Q: The target is an acetyltransferase from Amedibacterium intestinale: MKKKIDLEIRPYVEADLKIILQLFKDTIYTVNKKDYDSKQLAAWVEGMNVEKFKTSLLCHETLVACINHQIVGFADMDKTGYLDHLYVHKDHQRKGIASALCDALEKQSKALGFETHSSITACRFFEKRGYKIIKKQEVLRNDTYLTNFVMKKENFTILKK

The starting design is a 94-residue minibinder: GGNRKEMKKMIEKMLKIVMKLKIKFQKIEDKLQAKFQKLADKMSEVRMSNMDDDKKFKKKLKLIKKLDVVSKKMDVVEKIQIILFYIERFLNNQ

Here is the predicted structure of the unmutated complex.
Amino acid sequence: MKKKIDLEIRPYVEADLKIILQLFKDTIYTVNKKDYDSKQLAAWVEGMNVEKFKTSLLCHETLVACINHQIVGFADMDKTGYLDHLYVHKDHQRKGIASALCDALEKQSKALGFETHSSITACRFFEKRGYKIIKKQEVLRNDTYLTNFVMKKENFTILKK
Amino acid sequence: GGNRKEMKKMIEKMLKIVMKLKIKFQKIEDKLQAKFQKLADKMSEVRMSNMDDDKKFKKKLKLIKKLDVVSKKMDVVEKIQIILFYIERFLNNQ
């Protein structure tokens, strides 16, 4: 028996920032711990500049996912089609929330293609969405190297116009 | 009588003007898309560069502002193209 999820996708507002920051932190320390060690997770969380993060969310197309009026995920994409953030709460994994956020951002985008710098954890998700790995890279953050993958796909909806 | 002949002549003139405008705005759209892509390529270069995080962030904000200007111009062109589509449809239904 399938349980129906009452999922709402809405624009980010500045009042969401506090919850978004906690979601970012909690997701990294729980979901990403299977692919990154504790030093890397700490560097990822503590290396984030809150003012730059806030500015990015305001400058990008930023969406939040809600269940029962509680924020359970967020994502943002810039005008070039670069997916900067995609985070879903640990207790709401595998419910299609990440896909719903990506679908909404891609549908609104006029970019000819999409790009993301995917964590190790998220690579298979992006591959299933049609992204291809272009290169593996090491990014220095708080004196610690973190692995991610440059992944890209074309926006066939726009290209078929 | 003669009024129908003059009406058809006017509609044909209007359709010719609409066609010329459609070509003109398509060329403008193509130029704006090229400019947008050049800015997007620069953004990708900044993201992958070795510059320090503060400099990279400032460059990205500068490029975002330029992309916003081009995007707004592209939106105006799209609205004009939609208007031209409806004018052409109206004239063809006369």

How does it sit on the target?

A: It binds through two helices in the model. The first runs past the target's Lys79 and Thr80 to strands carrying Glu115 and Val150. The second lies against the target's helix around Lys52, Thr55 and Cys59, then reaches the loop lysines Lys79 and Lys110. All structures and outcomes here are computed, with no experimental check. Each variant is compared with the reference, the best design so far.

Q: The binder's Ile64 rests on the target's Cys59. Is Ile64 to Leu a stronger binder, a weaker one, or no change?

A: Essentially no change is predicted, so the reference stays. Leucine leans on the target's Asp78 instead, apparently trading one contact for a comparable one.

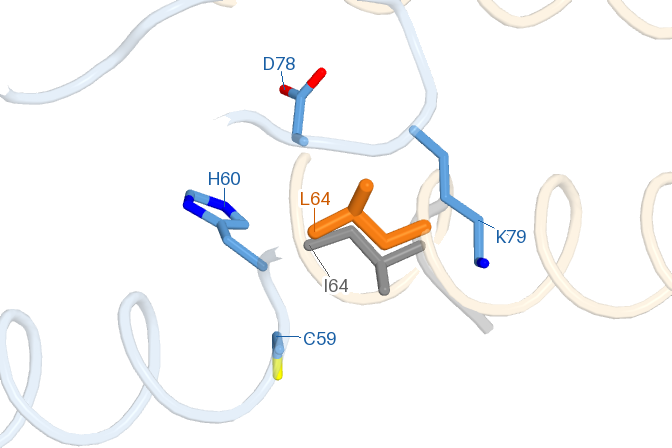
Ile64 to Leu near the target's Cys59 and Asp78, with the old side chain gray, the new one orange and target residues blue. Only one of the repeated predictions is pictured each time, with dashes for its possible hydrogen bonds; the description keeps to bonds found in a majority of the models.

Q: The binder's Phe36 lies against the target's Lys79, and Asp53 grazes Lys52. Does Phe36 to Asn with Asp53 to Arg disrupt association?

A: Yes, severely, in the prediction, and no reliable pose emerges. Losing the ring could cost packing, and arginine could repel the target's lysine, but the effects can't be separated.

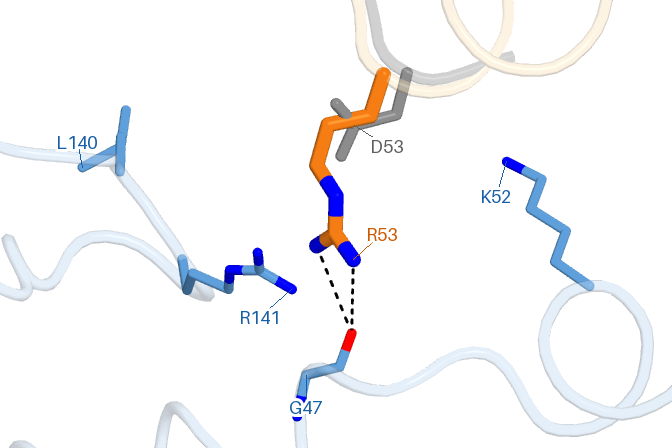
Asp53 to Arg near the target's Lys52, Leu140 and Arg141.

Q: Next come Met43 to Ala, Asp53 to Ala and Asp68 to Ser. Met43 touches the target's Thr80, Asp53 skims Lys52, and Asp68 forms a salt bridge with Lys79. Would the complex be more or less stable?

A: Far less stable, as modelled, with the binder's placement uncertain. Shortening these side chains plausibly removes both packing and charge pairing, though no single substitution can be blamed.

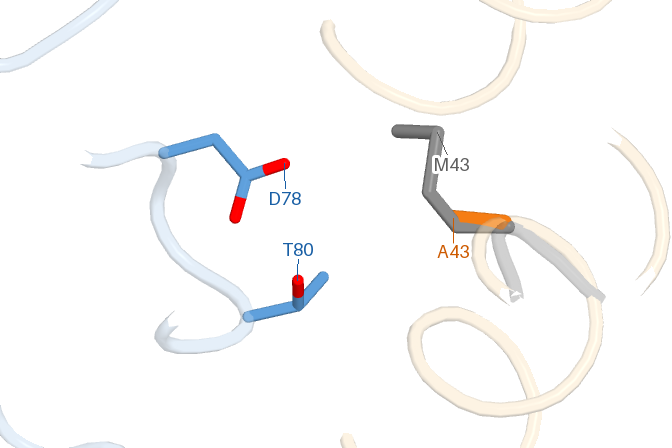
Met43 to Ala, overlaid on the earlier design's pose, beside the target's Asp78 and Thr80.

Q: The binder's Glu78 pairs with the target's Lys110. Where does Glu78 to Gln fall: stronger, weaker or unchanged?

A: Predicted binding is about unchanged, and the reference stands. Glutamine only brushes Lys110, and the binder's Ser71 comes off Lys79. This salt bridge seems dispensable, perhaps because the binder's Asp75 also pairs with Lys110.

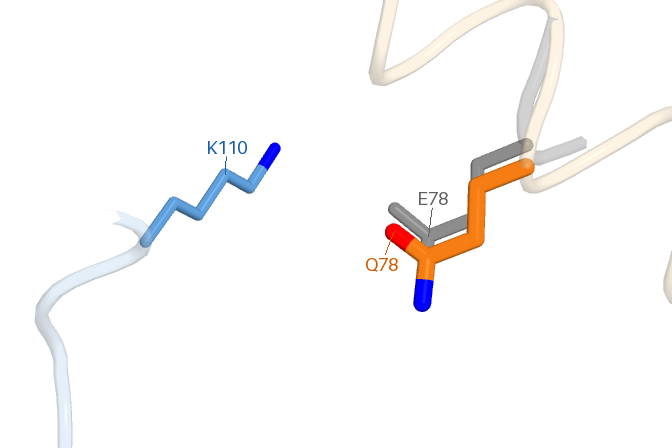
Glu78 to Gln beside the target's Lys110.

Q: Phe57 covers the target's Lys52 and Thr55, Leu61 also meets Thr55, and Glu78 has its bridge to Lys110. Do Phe57 to Ile, Leu61 to Met and Glu78 to Asp together disrupt association?

A: Yes, association is predicted to suffer, and the pose is too doubtful to read. Each substitution keeps its broad chemical class, which suggests that shape or reach matters somewhere among them.

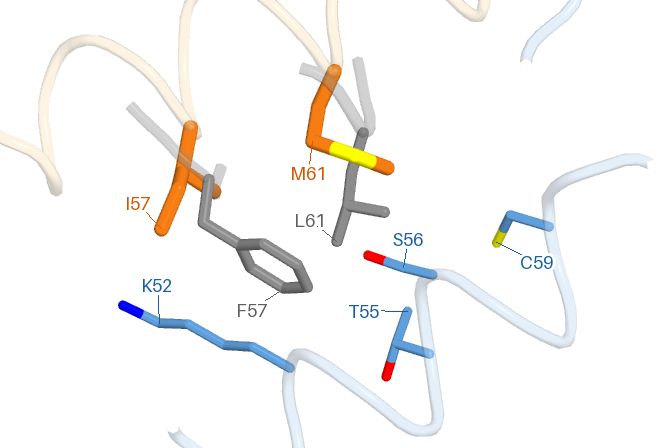
Phe57 to Ile and Leu61 to Met facing the target's Lys52, Thr55, Ser56 and Cys59.

Q: The binder's Asp54 makes a salt bridge with the target's Lys52. With Asp54 to Leu, is the complex more or less stable?

A: Less stable, by prediction. Leucine hardly reaches Lys52, while farther along the binder Leu67 gains contact with Lys79 and Ser71 loses it. The lost charge pair is the likely cost, since a hydrocarbon side chain cannot replace it.

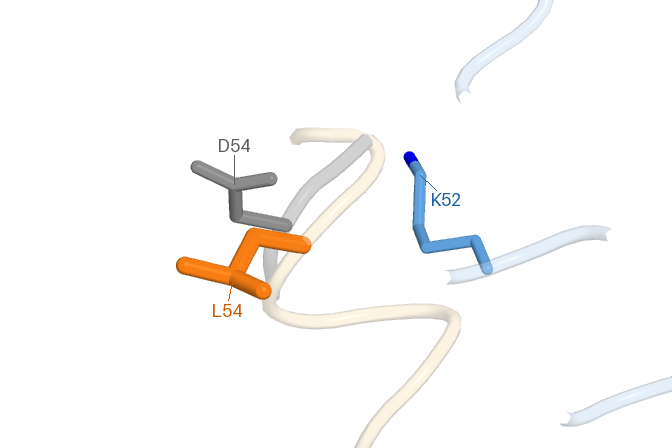
Asp54 to Leu beside the target's Lys52.

Q: Take Gln37 to Gly, Asp54 to Lys and Glu78 to Ile. Gln37 lightly touches the target's Leu112, and the acids pair with Lys52 and Lys110. Stronger, weaker or no change?

A: A much weaker binder is predicted, without a dependable pose. Lysine would put like charges together at Lys52, isoleucine cannot form a salt bridge, and glycine tends to loosen helices. Any of these may contribute.

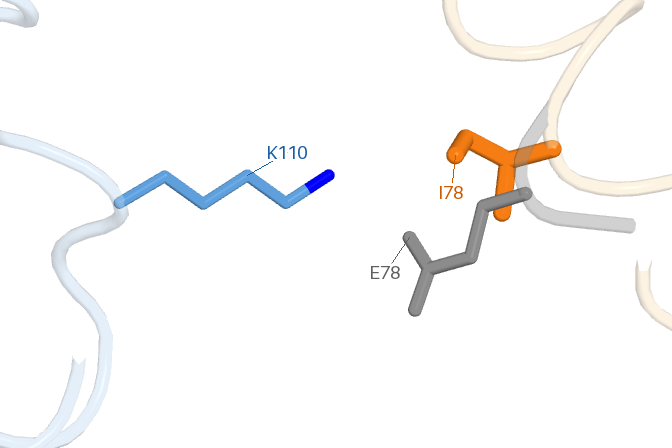
Glu78 to Ile, overlaid on the earlier design's pose, beside the target's Lys110.

Q: Asp54 and Asp68 pair with the target's Lys52 and Lys79, respectively. Is association disrupted by Asp54 to Glu with Asp68 to Tyr?

A: Yes, the computed disruption is large, and the binder finds no convincing placement. Glutamate keeps the charge but lengthens its reach, while tyrosine replaces charge with bulk. Both variants altering Asp68 fare very poorly, which hints at its importance, though neither isolates it.

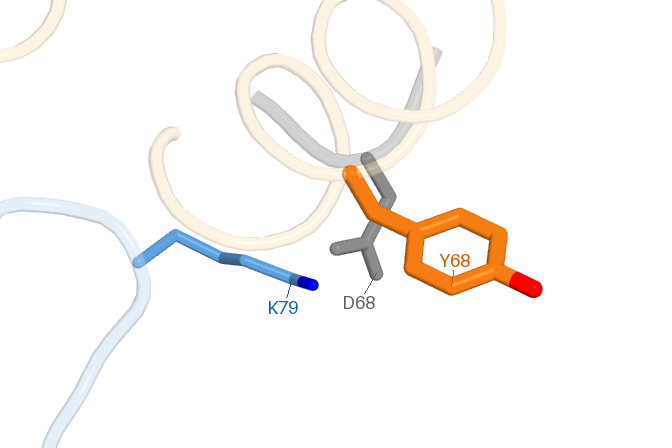
Asp68 to Tyr beside the target's Lys79.

Q: Asp53 only grazes the target's Lys52. What would Asp53 to Asn alone do to the stability of the complex?

A: It is modelled as about equally stable, so the starting design remains the reference. Asparagine skims Lys52 and Leu140, and the binder's Ser44 gains a hydrogen bond to the target's Glu115. A negative charge seems unnecessary at this fringe position.

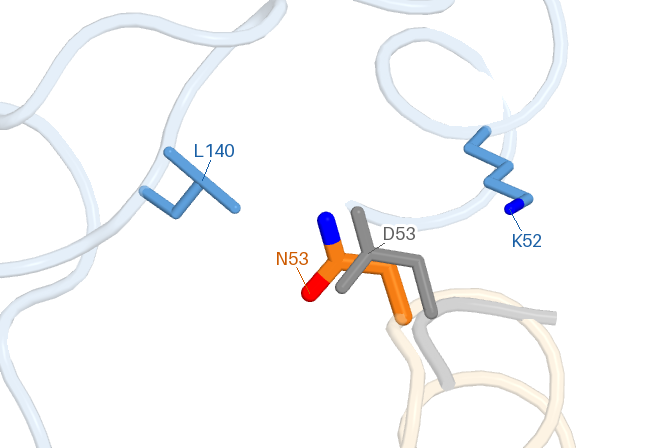
Asp53 to Asn near the target's Lys52 and Leu140.

Q: Met48 rests on the target's Val150, Leu67 brushes Lys79 and Thr80, and Ser71 touches Lys79. How would you sort Met48 to Leu, Leu67 to Val and Ser71 to Asp together: stronger, weaker or unchanged?

A: Stronger in the prediction, and all three carry forward as the new reference. Asp71 forms salt bridges with the target's Lys79 and Lys110, Val67 settles against Lys79 and Thr80, and Leu48 makes only glancing contacts around Val150. Elsewhere, the binder's Arg47 gains packing on His117, while Glu78 loses its bridge. An acid between two lysines is an appealing explanation, but the credit belongs to the set.

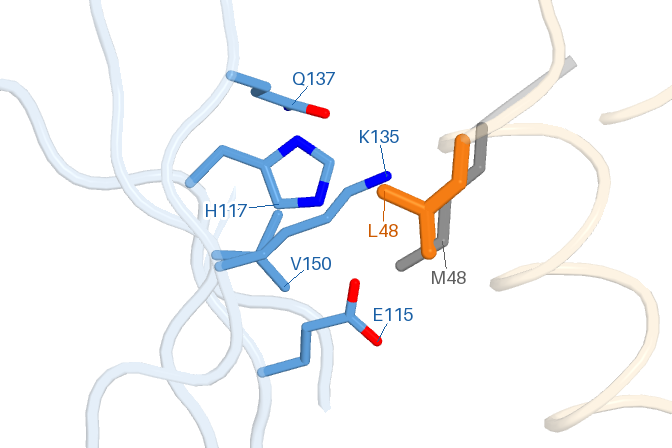
Met48 to Leu near the target's Glu115, His117, Lys135, Gln137 and Val150.

Q: Leu48 now just skims the target's His117, Lys135, Gln137 and Val150. Does Leu48 to Tyr disrupt association?

A: No, association is predicted to improve, and Tyr48 joins the reference. It hydrogen-bonds to the target's Glu115 and His117 and packs against both, as well as Val150. These strands offer polar and greasy surfaces side by side, which probably suits a ring tipped with a hydroxyl.

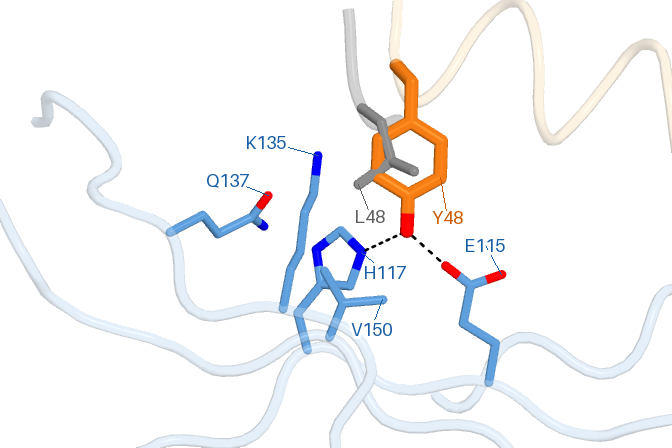
Leu48 to Tyr among the target's Glu115, His117 and Val150.

Q: Consider Gln33 to Glu, Tyr48 to Asn and Asp71 to Glu. Gln33 has no steady partner, Tyr48 has the contacts just described, and Asp71 touches Lys79 and bridges to Lys110 in this reference. More stable or less?

A: The computed complex is less stable, so the reference holds. Asn48 keeps the hydrogen bonds to Glu115 and His117 but loses the packing. Glu71 moves its salt bridge to Lys79, and Glu33 still lacks a partner. Hydrogen bonds alone may be insufficient at position 48, although the other substitutions cloud that inference.

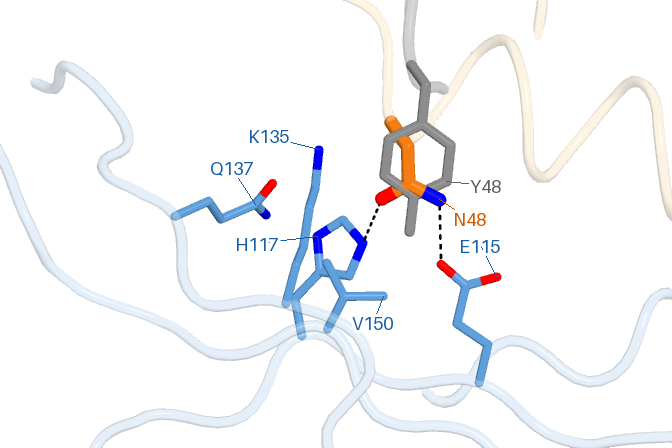
Tyr48 to Asn near the target's Glu115, His117 and Val150.

Q: The binder's Phe57 lies on the target's Lys52 and Thr55. Does Phe57 to His give a stronger binder, a weaker one, or no change?

A: A predicted weaker binder. Histidine touches the same residues, so the contacts don't explain the drop. Possibly phenylalanine's larger, less polar ring better covers the lysine's carbon chain and the threonine's methyl group.

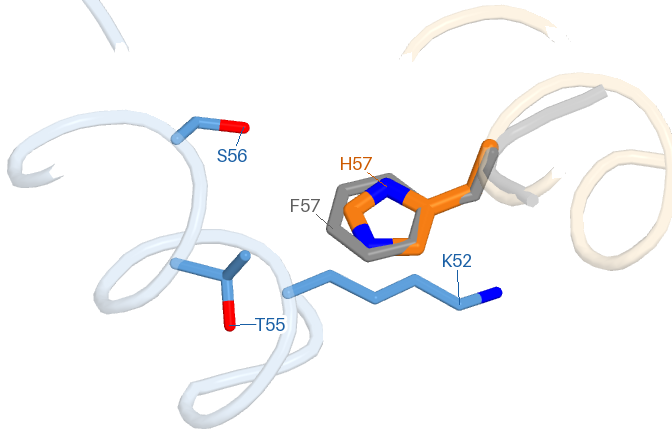
Phe57 to His against the target's Lys52, Thr55 and Ser56.

Q: Ala40 sits against the target's Thr80, and Lys60 hydrogen-bonds to Ser56 and His60. Do Ala40 to Leu and Lys60 to Val disrupt association?

A: Yes, heavily, according to the prediction, which yields no trustworthy pose. Leucine may crowd a space that fits alanine, and valine's side chain cannot hydrogen-bond. Either could be responsible.

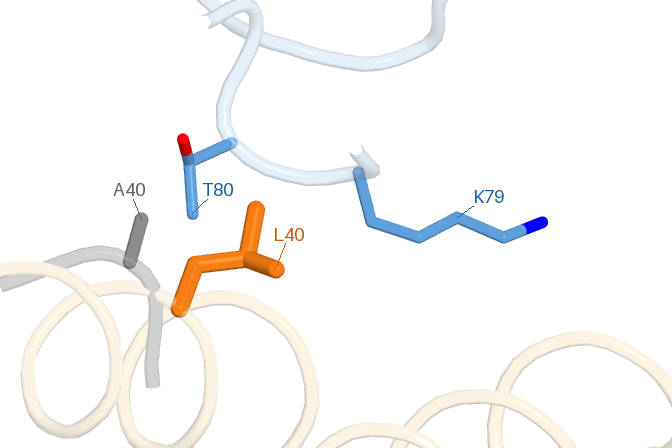
Ala40 to Leu beside the target's Lys79 and Thr80.

Q: Phe36 now lies against the target's Lys110 and Ala111, and Ile64 against Cys59. With Phe36 to Leu and Ile64 to Leu, is the complex more or less stable?

A: More stable, as predicted, and both are kept. Leu36 packs against Lys110 and Leu64 against the target's Asp78. The binder's Gln33 gains a hydrogen bond to the Lys110 backbone and, with Gln37, rests on Leu112, while Met43 leaves Thr80 and Arg47 loses its bridge to Asp78. The smaller Leu36 may let the first helix settle closer to that loop. Leu64 alone made little difference earlier, but in another background, so the credit remains shared.

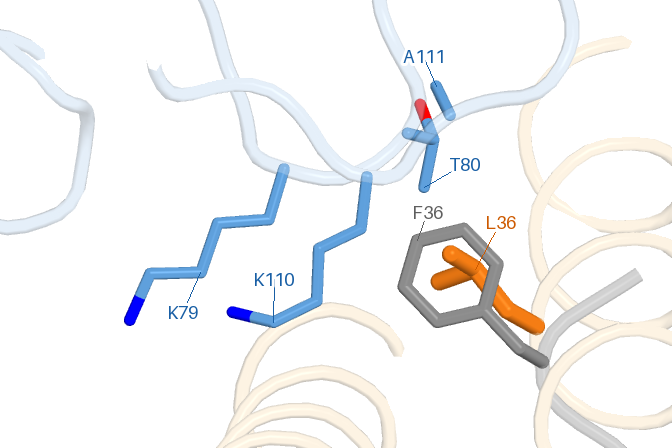
Phe36 to Leu near the target's Lys79, Thr80, Lys110 and Ala111.

Q: Which design is best overall?

A: That last variant, which is predicted to bind far better than the start, with a confidently modelled interface. It carries Phe36 to Leu, Met48 to Tyr, Ile64 to Leu, Leu67 to Val and Ser71 to Asp.

Its sequence is: GGNRKEMKKMIEKMLKIVMKLKIKFQKIEDKLQAKLQKLADKMSEVRYSNMDDDKKFKKKLKLLKKVDVVDKKMDVVEKIQIILFYIERFLNNQ

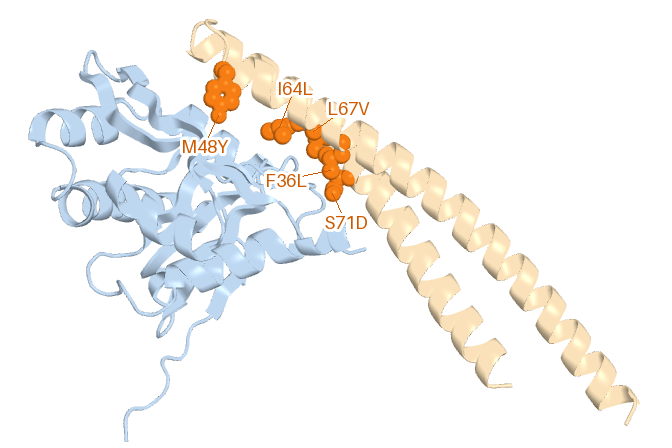
The final complex, with the target pale blue, the binder pale orange and side chains that differ from the start as orange spheres.

Q: What does this target want from a binder?

A: The predictions favor acids facing its lysines: Asp54 for Lys52, and Asp68, Asp71 and Asp75 around Lys79 and Lys110. They favor Tyr48, combining packing with hydrogen bonds at the target's Glu115, His117 and Val150, and Phe57 over its Lys52 and Thr55. These preferences are clearest at binder positions 48, 54 and 57, where single substitutions change the outcome.

The best model also has Arg47 paired with the target's Glu115, a small Ala40 against Thr80, Lys60 hydrogen-bonding to Ser56, and aliphatic side chains at 36, 61, 64 and 67. Binder positions 53 and 78 tolerate neutral amides.

The predictions argue against a hydrophobic replacement for Asp54 or histidine at 57. More tentatively, since the evidence comes from combined substitutions, they discourage positive charges facing Lys52, removing the acid at 68, shrinking Tyr48, and adding bulk at 40 or losing the polar tip at 60.